Mutations in a minibinder designed against a Companilactobacillus PTS EIIA domain

The target is a PTS EIIA type-2 domain-containing protein from Companilactobacillus.

Target sequence: MKLTNENVFTNIYLPNANEIQILSTISQVIADKLGINEQEIKSGFLAREAAGSTAFGGKVAIPHANSSDIDEPNIFIMTFDDDINWNSSDDQPVNVVIALIMPRNSHEKDYHYIVKNLREELTNQDIVDKFQNNLDNPDTLVQLVEDSIAQKSTN

Starting binder sequence: MNFSKEVSEEAIRLFQLLRKALRDFFSARGLDADEGFDELLEDEGEDSQKFKRQIKRILRKIESQ

The predicted pose of the binder on its target:
Amino acid sequence: MKLTNENVFTNIYLPNANEIQILSTISQVIADKLGINEQEIKSGFLAREAAGSTAFGGKVAIPHANSSDIDEPNIFIMTFDDDINWNSSDDQPVNVVIALIMPRNSHEKDYHYIVKNLREELTNQDIVDKFQNNLDNPDTLVQLVEDSIAQKSTN
Amino acid sequence: MNFSKEVSEEAIRLFQLLRKALRDFFSARGLDADEGFDELLEDEGEDSQKFKRQIKRILRKIESQ
Repeated sequence: MKLTNENVFTNIYLPNANEIQILSTISQVIADKLGINEQEIKSGFLAREAAGSTAFGGKVAIPHANSSDIDEPNIFIMTFDDDINWNSSDDQPVNVVIALIMPRNSHEKDYHYIVKNLREELTNQDIVDKFQNNLDNPDTLVQLVEDSIAQKSTN
Repeated sequence: MNFSKEVSEEAIRLFQLLRKALRDFFSARGLDADEGFDELLEDEGEDSQKFKRQIKRILRKIESQ
């Protein structure tokens, strides 16, 4: 699993954005950073989001897609200056995006725990508050996400 | 980095069409979003292949906006 502060982009200014614009933008950023196929992950992000919102709560969305060009999960963290109306039918604002790119070439179930564990941890208001208090702090955001995936998050 | 690209009304409409198509397909099979994606990717049946081509066509239209 690859997640470093180089995968973190904070205080992004994108007023009046919706999830389509955000997913398109993050696909371009991620593909450029990793040197992978942008259209594959953009299509994956859009299709997964359309099937069911990945904004599960806590002002966080967890979009995820598969790539044929990687051999381990890659995680990116983006924070935004303005709240995003992520899903027009859900009214839940989002200002943190944790994007997950998973390898297509293995059992995809091997990586489902990442989304599951993040989703479970984001039901804890103390964890949500830690994200909201650190929107401009890449090192802390990385640690929060890593701890949440490992389920080592304690007070 | 410049993120000022605006999303067209057509892209929004196409996304809603995509949403309905996927949710109807998965609901008919009693699958949630994660289960449905896994099943759709692995299903080689003619109906699933036609559906996959329809989904890809809609996605390309969204991406061209």

All structures and effects described here come from comparing computational predictions, and none is an experimental measurement.

The first variant carries E63L, in the binder's third helix, and computed binding goes up sharply. The original glutamate lies against target K42 and hydrogen-bonds to target S43. Leucine gives up that bond but keeps the contact with K42, while binder D34 gains a hydrogen bond to target H64. A lysine has a long hydrocarbon stem beneath its charge, and a nonpolar neighbor may cover that stem without the cost of stripping water from a carboxylate. This variant becomes the reference.

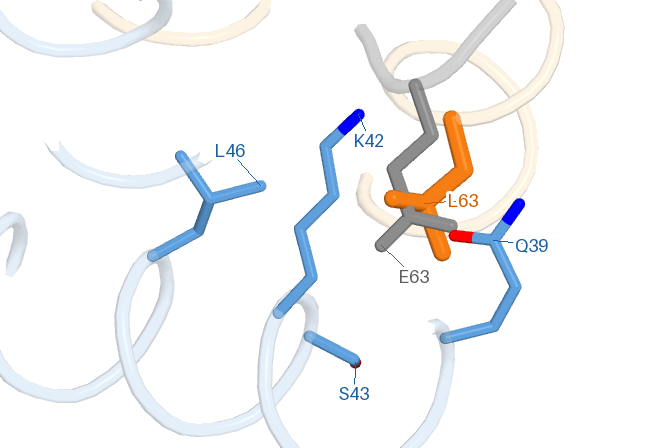
E63L beside target Q39, K42, S43 and L46, with the old side chain in gray, the new one in orange and target residues in blue. Dashes in these pictures mark polar contacts in a single prediction; the text counts only contacts that most of the models share.

D34A, in the second helix, comes out behind the reference in the prediction. The aspartate forms a salt bridge with target R48 and a hydrogen bond with target H64, whereas alanine can make neither and only grazes R48. Contacts shift elsewhere too, with binder L22 losing target A47 and binder R23 no longer resting against target A51. The carboxylate probably helps to anchor this side of the interface, and D34 is retained.

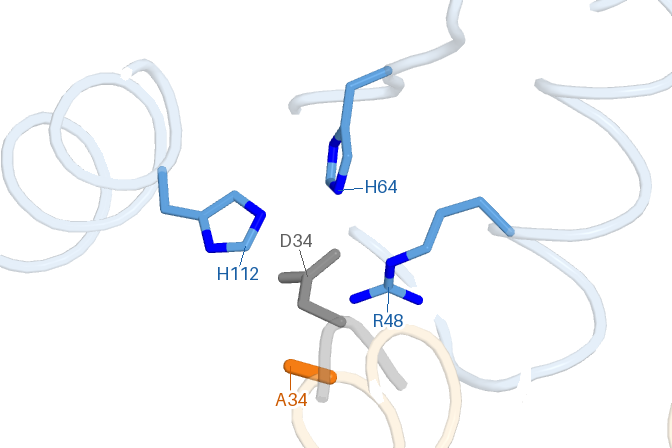
D34A with target R48, H64 and H112.

D38H, one turn along the same helix, is predicted to destabilize the complex. In the reference, D38 hydrogen-bonds to target H112. The histidine lies against target E108 instead, the bond from binder D34 to target H64 disappears, and binder A33 parts from target R48 and A51. The larger ring may disturb a polar arrangement in which two binder aspartates each pair with a target histidine. The mutation is not kept.

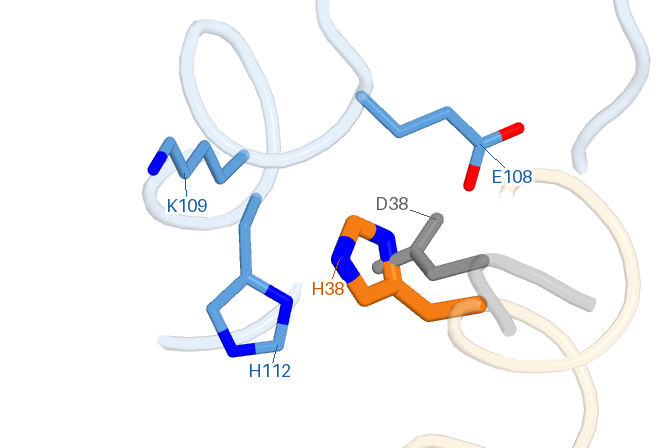
D38H with target E108, K109 and H112.

With L22I, in the first helix, computed binding goes down steeply. Leucine touches target A47 and A51, and isoleucine shifts to A50 and A51. Its binder neighbors suffer as well: R23 loses its hydrogen bond to the backbone of target A50, and both R23 and F26 lose contact with A51. The two side chains are isomers, so shape is the likely cause. Isoleucine branches at the beta carbon, close to the backbone, which may keep the helix from settling against the target's alanines. Leucine stays.

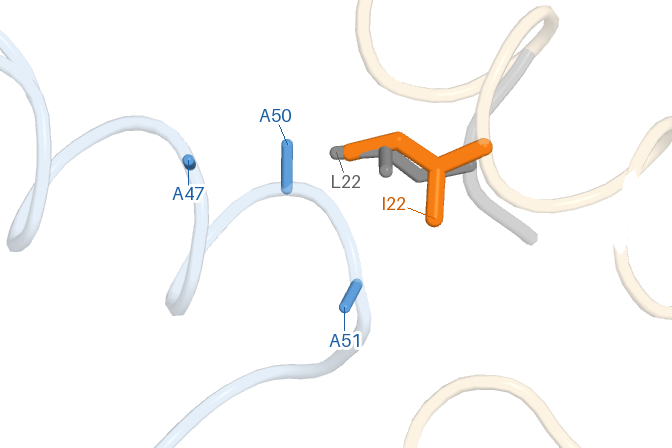
L22I with target A47, A50 and A51.

R23I, at the next position, leaves computed binding essentially unchanged. Arginine hydrogen-bonds to the backbone of target A50 and touches A51, and isoleucine preserves only the A51 contact. Either the hydrogen bond contributes little or the nonpolar side chain makes up for its loss. With no clear gain, the reference keeps R23.

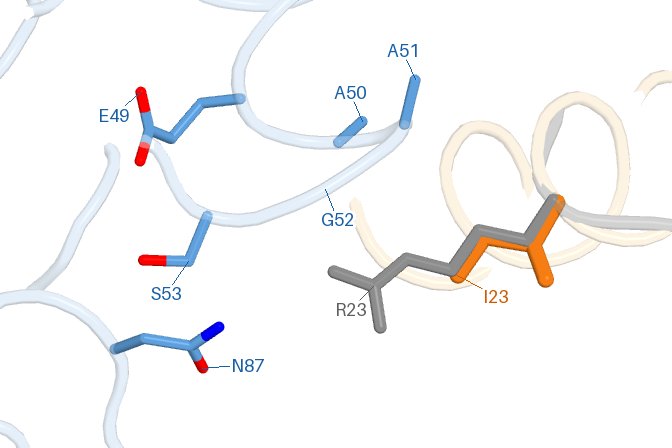
R23I with target E49, A50, A51, G52, S53 and N87.

L63M comes out about level with the reference in the prediction. Methionine keeps leucine's contact with target K42 and also reaches target S43, while binder D38 loses its hydrogen bond to target H112. Taken with E63L, this suggests that an uncharged, hydrophobic side chain matters more here than its exact shape. L63 remains in place.

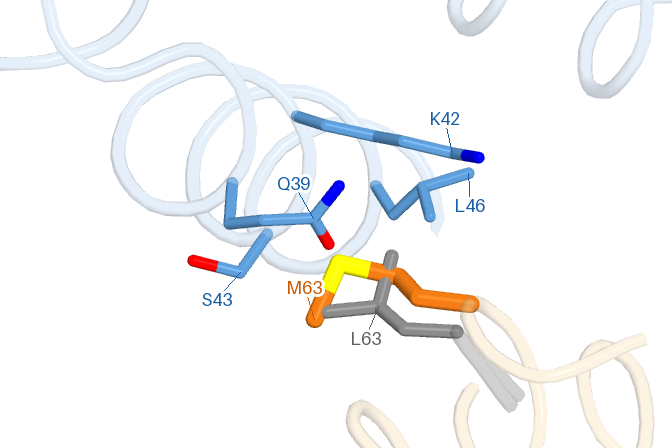
L63M with target Q39, K42, S43 and L46.

L59F, one turn earlier in the third helix, is predicted to destabilize the complex strongly. Leucine touches target A47 in the reference, whereas phenylalanine lies against target S43 and L46. That exchange alone does not explain so large an effect. The rigid ring may be too bulky for the space between the binder and this target helix, and it is not adopted.

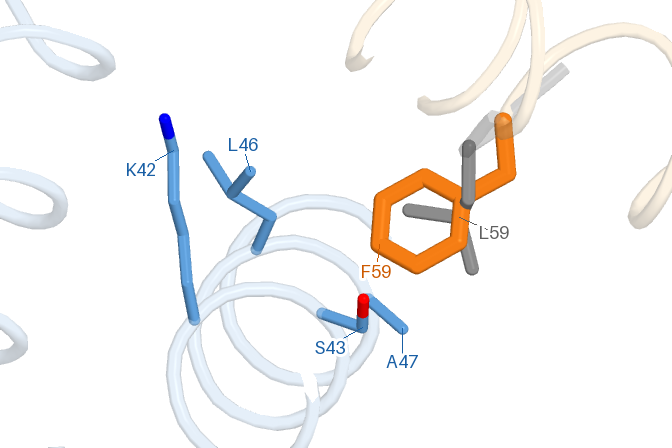
L59F with target K42, S43, L46 and A47.

V7P, in the binder's N-terminal loop, comes out ahead in the prediction. Valine touches target I20 and Q21, and proline keeps only I20. Binder K5 also loses its backbone hydrogen bond to Q21, but the start of the chain gains hydrophobic contacts: M1 with target I12 and V29, and F3 with target I12. Proline restricts the backbone, so it may hold the loop on a path that brings these residues to the target. The variant, carrying both E63L and V7P, becomes the reference.

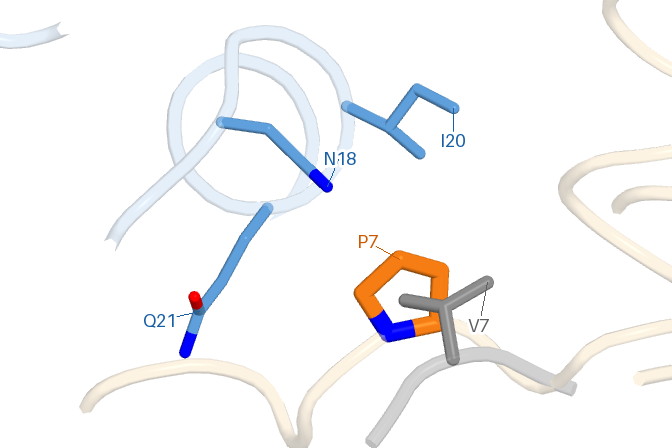
V7P with target N18, I20 and Q21.

F26D, in the first helix, sends computed binding far down. Phenylalanine rests against target A51, which the short aspartate hardly reaches. Farther away, binder S4 loses backbone hydrogen bonds to target Q21 and T25, and a new salt bridge from binder D34 to target R119 does not make up the difference. An alanine side chain offers no partner for a charge, so this site probably needs nonpolar cover. F26 is kept.

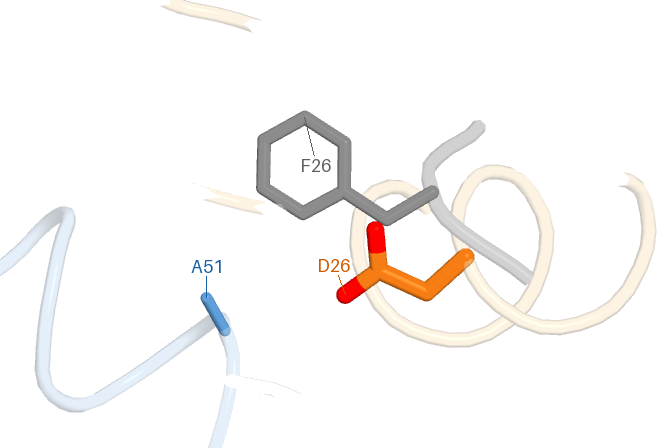
F26D with target A51.

L18E, also in the first helix, falls far behind in the prediction. Leucine contacts target A50, but the glutamate variant cannot be placed reliably on the target, so its contacts are unknown. A plausible reading is that a charge is poorly tolerated on this hydrophobic face, whether at the interface or within the binder's own fold. The reference is unchanged.

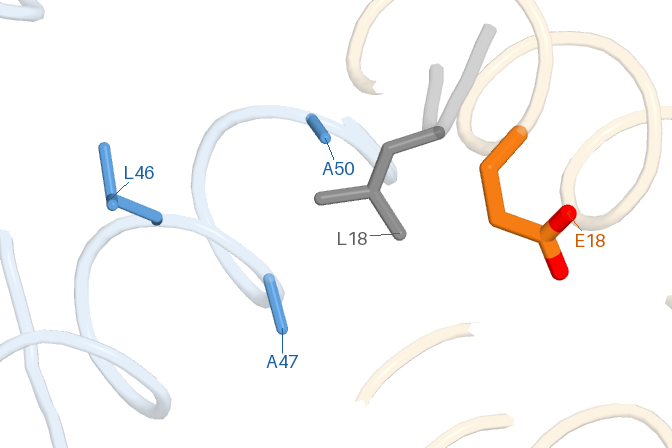
L18E, with the variant laid onto the reference pose, beside target L46, A47 and A50.

With K5L, in the N-terminal loop, computed binding goes down. Lysine makes only marginal contact with target Q21, and the leucine variant forms a backbone hydrogen bond to that residue. However, binder M1 loses target I12 and T25, and binder S4 loses target S24. The loop appears to trade contacts near its tip for a bond that needs no particular side chain. This is roughly the reverse of the exchange seen with V7P, and K5 is retained.

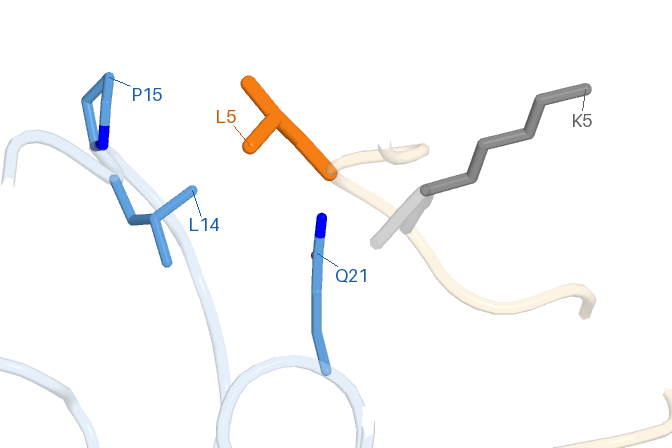
K5L, with the old binder laid onto the new pose, beside target L14, P15 and Q21.

L18Y is predicted to destabilize the complex severely. Tyrosine keeps leucine's contact with target A50 and adds A47, and several other contacts appear, but binder F15 loses target E49 and binder F37 loses target R48. The large ring may push its neighbors out of position. Since glutamate also fares badly, position 18 seems to need a side chain that is both nonpolar and moderate in size, and leucine stays.

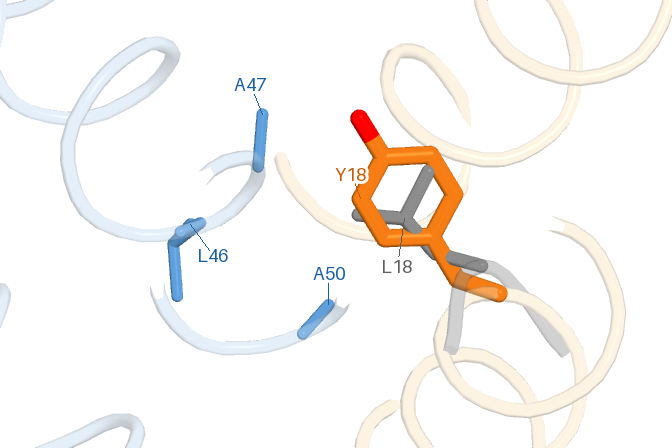
L18Y with target L46, A47 and A50.

F37P, in the second helix, lowers computed binding by a wide margin. Phenylalanine spans target A47, R48 and A51, while proline touches only R48. Binder F26 loses target A51, binder D34 loses its bond to target H64, and binder E39 comes close to the like-charged target E108. Proline removes a broad hydrophobic surface and also lacks the backbone NH that a helix uses for hydrogen bonding. Either could account for the result, and the mutation is dropped.

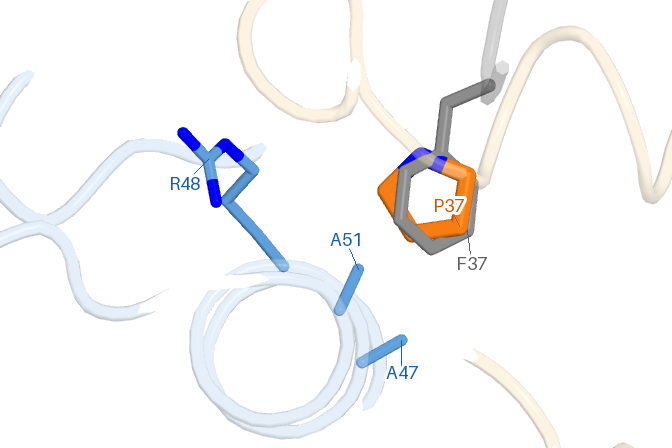
F37P with target A47, R48 and A51.

L22M comes out behind in the prediction, though by less than L22I did against its own reference. Methionine keeps leucine's contacts with target A47 and A51 and adds A50. In exchange, binder R23 loses A51, and binder A33 loses both R48 and A51 of the target. The longer, flexible chain may fit here only by easing its neighbors away, so touching more of the target brings no benefit. L22 is kept.

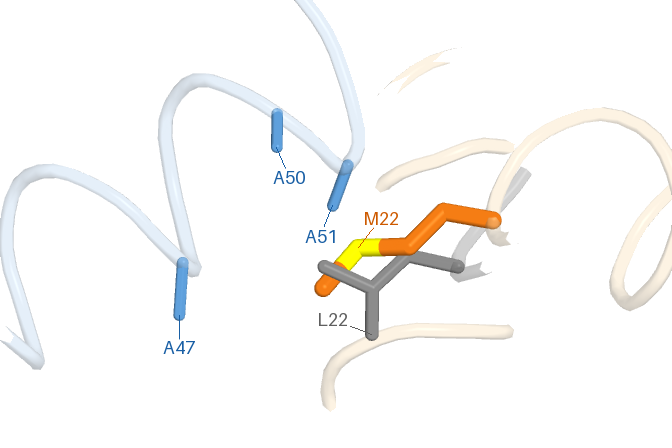
L22M with target A47, A50 and A51.

For L22V, computed binding goes down drastically. The prediction finds no dependable placement for this variant, so nothing can be said about what replaces leucine's contacts with target A47 and A51. Valine is shorter than leucine and, like isoleucine, is beta-branched and less suited to a helix. The substitutions at this position together suggest that branching near the backbone is especially costly and that extra length is a lesser drawback. The reference again keeps leucine.

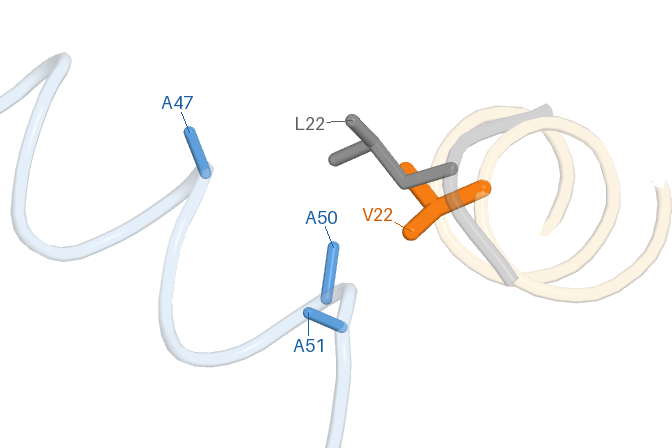
L22V with target A47, A50 and A51.

I12Y, in the binder's first helix, is predicted to destabilize the complex. Isoleucine only brushes target I20, whereas tyrosine lies against I20 and N18 and hydrogen-bonds to the latter. These added contacts do not explain the decline, and the mutation is not carried forward.

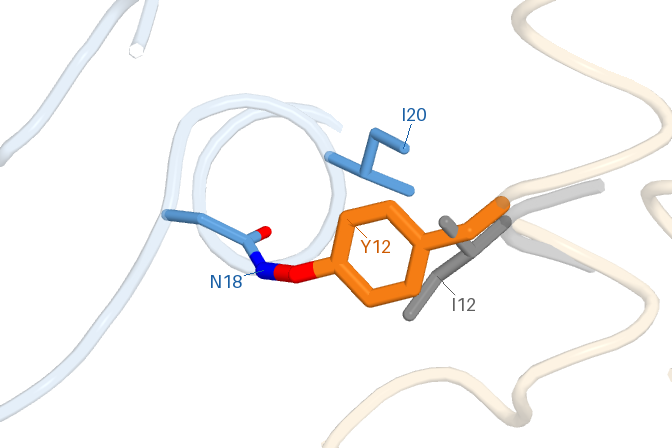
I12Y with target N18 and I20.

The best design overall is the starting binder with E63L and V7P. It comes out far ahead of the start in the prediction, and its interface is modelled with confidence.

Final binder sequence: MNFSKEPSEEAIRLFQLLRKALRDFFSARGLDADEGFDELLEDEGEDSQKFKRQIKRILRKILSQ

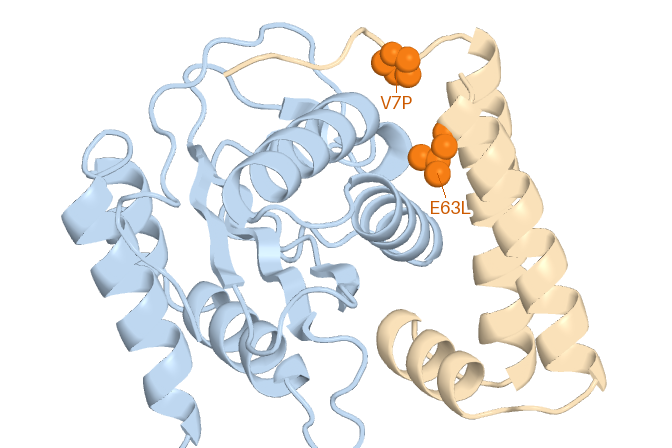
The whole final complex, with the target in pale blue, the binder in pale orange and the side chains that differ from the start as orange spheres.

The predictions favor a binder that covers target A47, A50 and A51 with closely fitted hydrophobic side chains: leucine at binder positions 18 and 22, and phenylalanine at 26 and 37. They disfavor a negative charge at 18 or 26, tyrosine at 18, proline at 37 and every replacement tried at 22, above all the beta-branched ones. Position 23 is more tolerant, accepting arginine or isoleucine. Binder F15 and R19 also contact this patch, with R19 forming a salt bridge to target E19, but neither was varied.

Beside the patch, the predictions favor aspartates at binder positions 34 and 38, facing target R48, H64 and H112. In the third helix they prefer leucine to phenylalanine at 59, and leucine or methionine to glutamate at 63, against target K42. At the N-terminus they favor proline at 7 and lysine over leucine at 5, with M1 and F3 lying on the hydrophobic surface around target I12, L14 and V29. Larger side chains that simply touch more of the target, such as tyrosine at binder position 12 or 18, are predicted to weaken binding.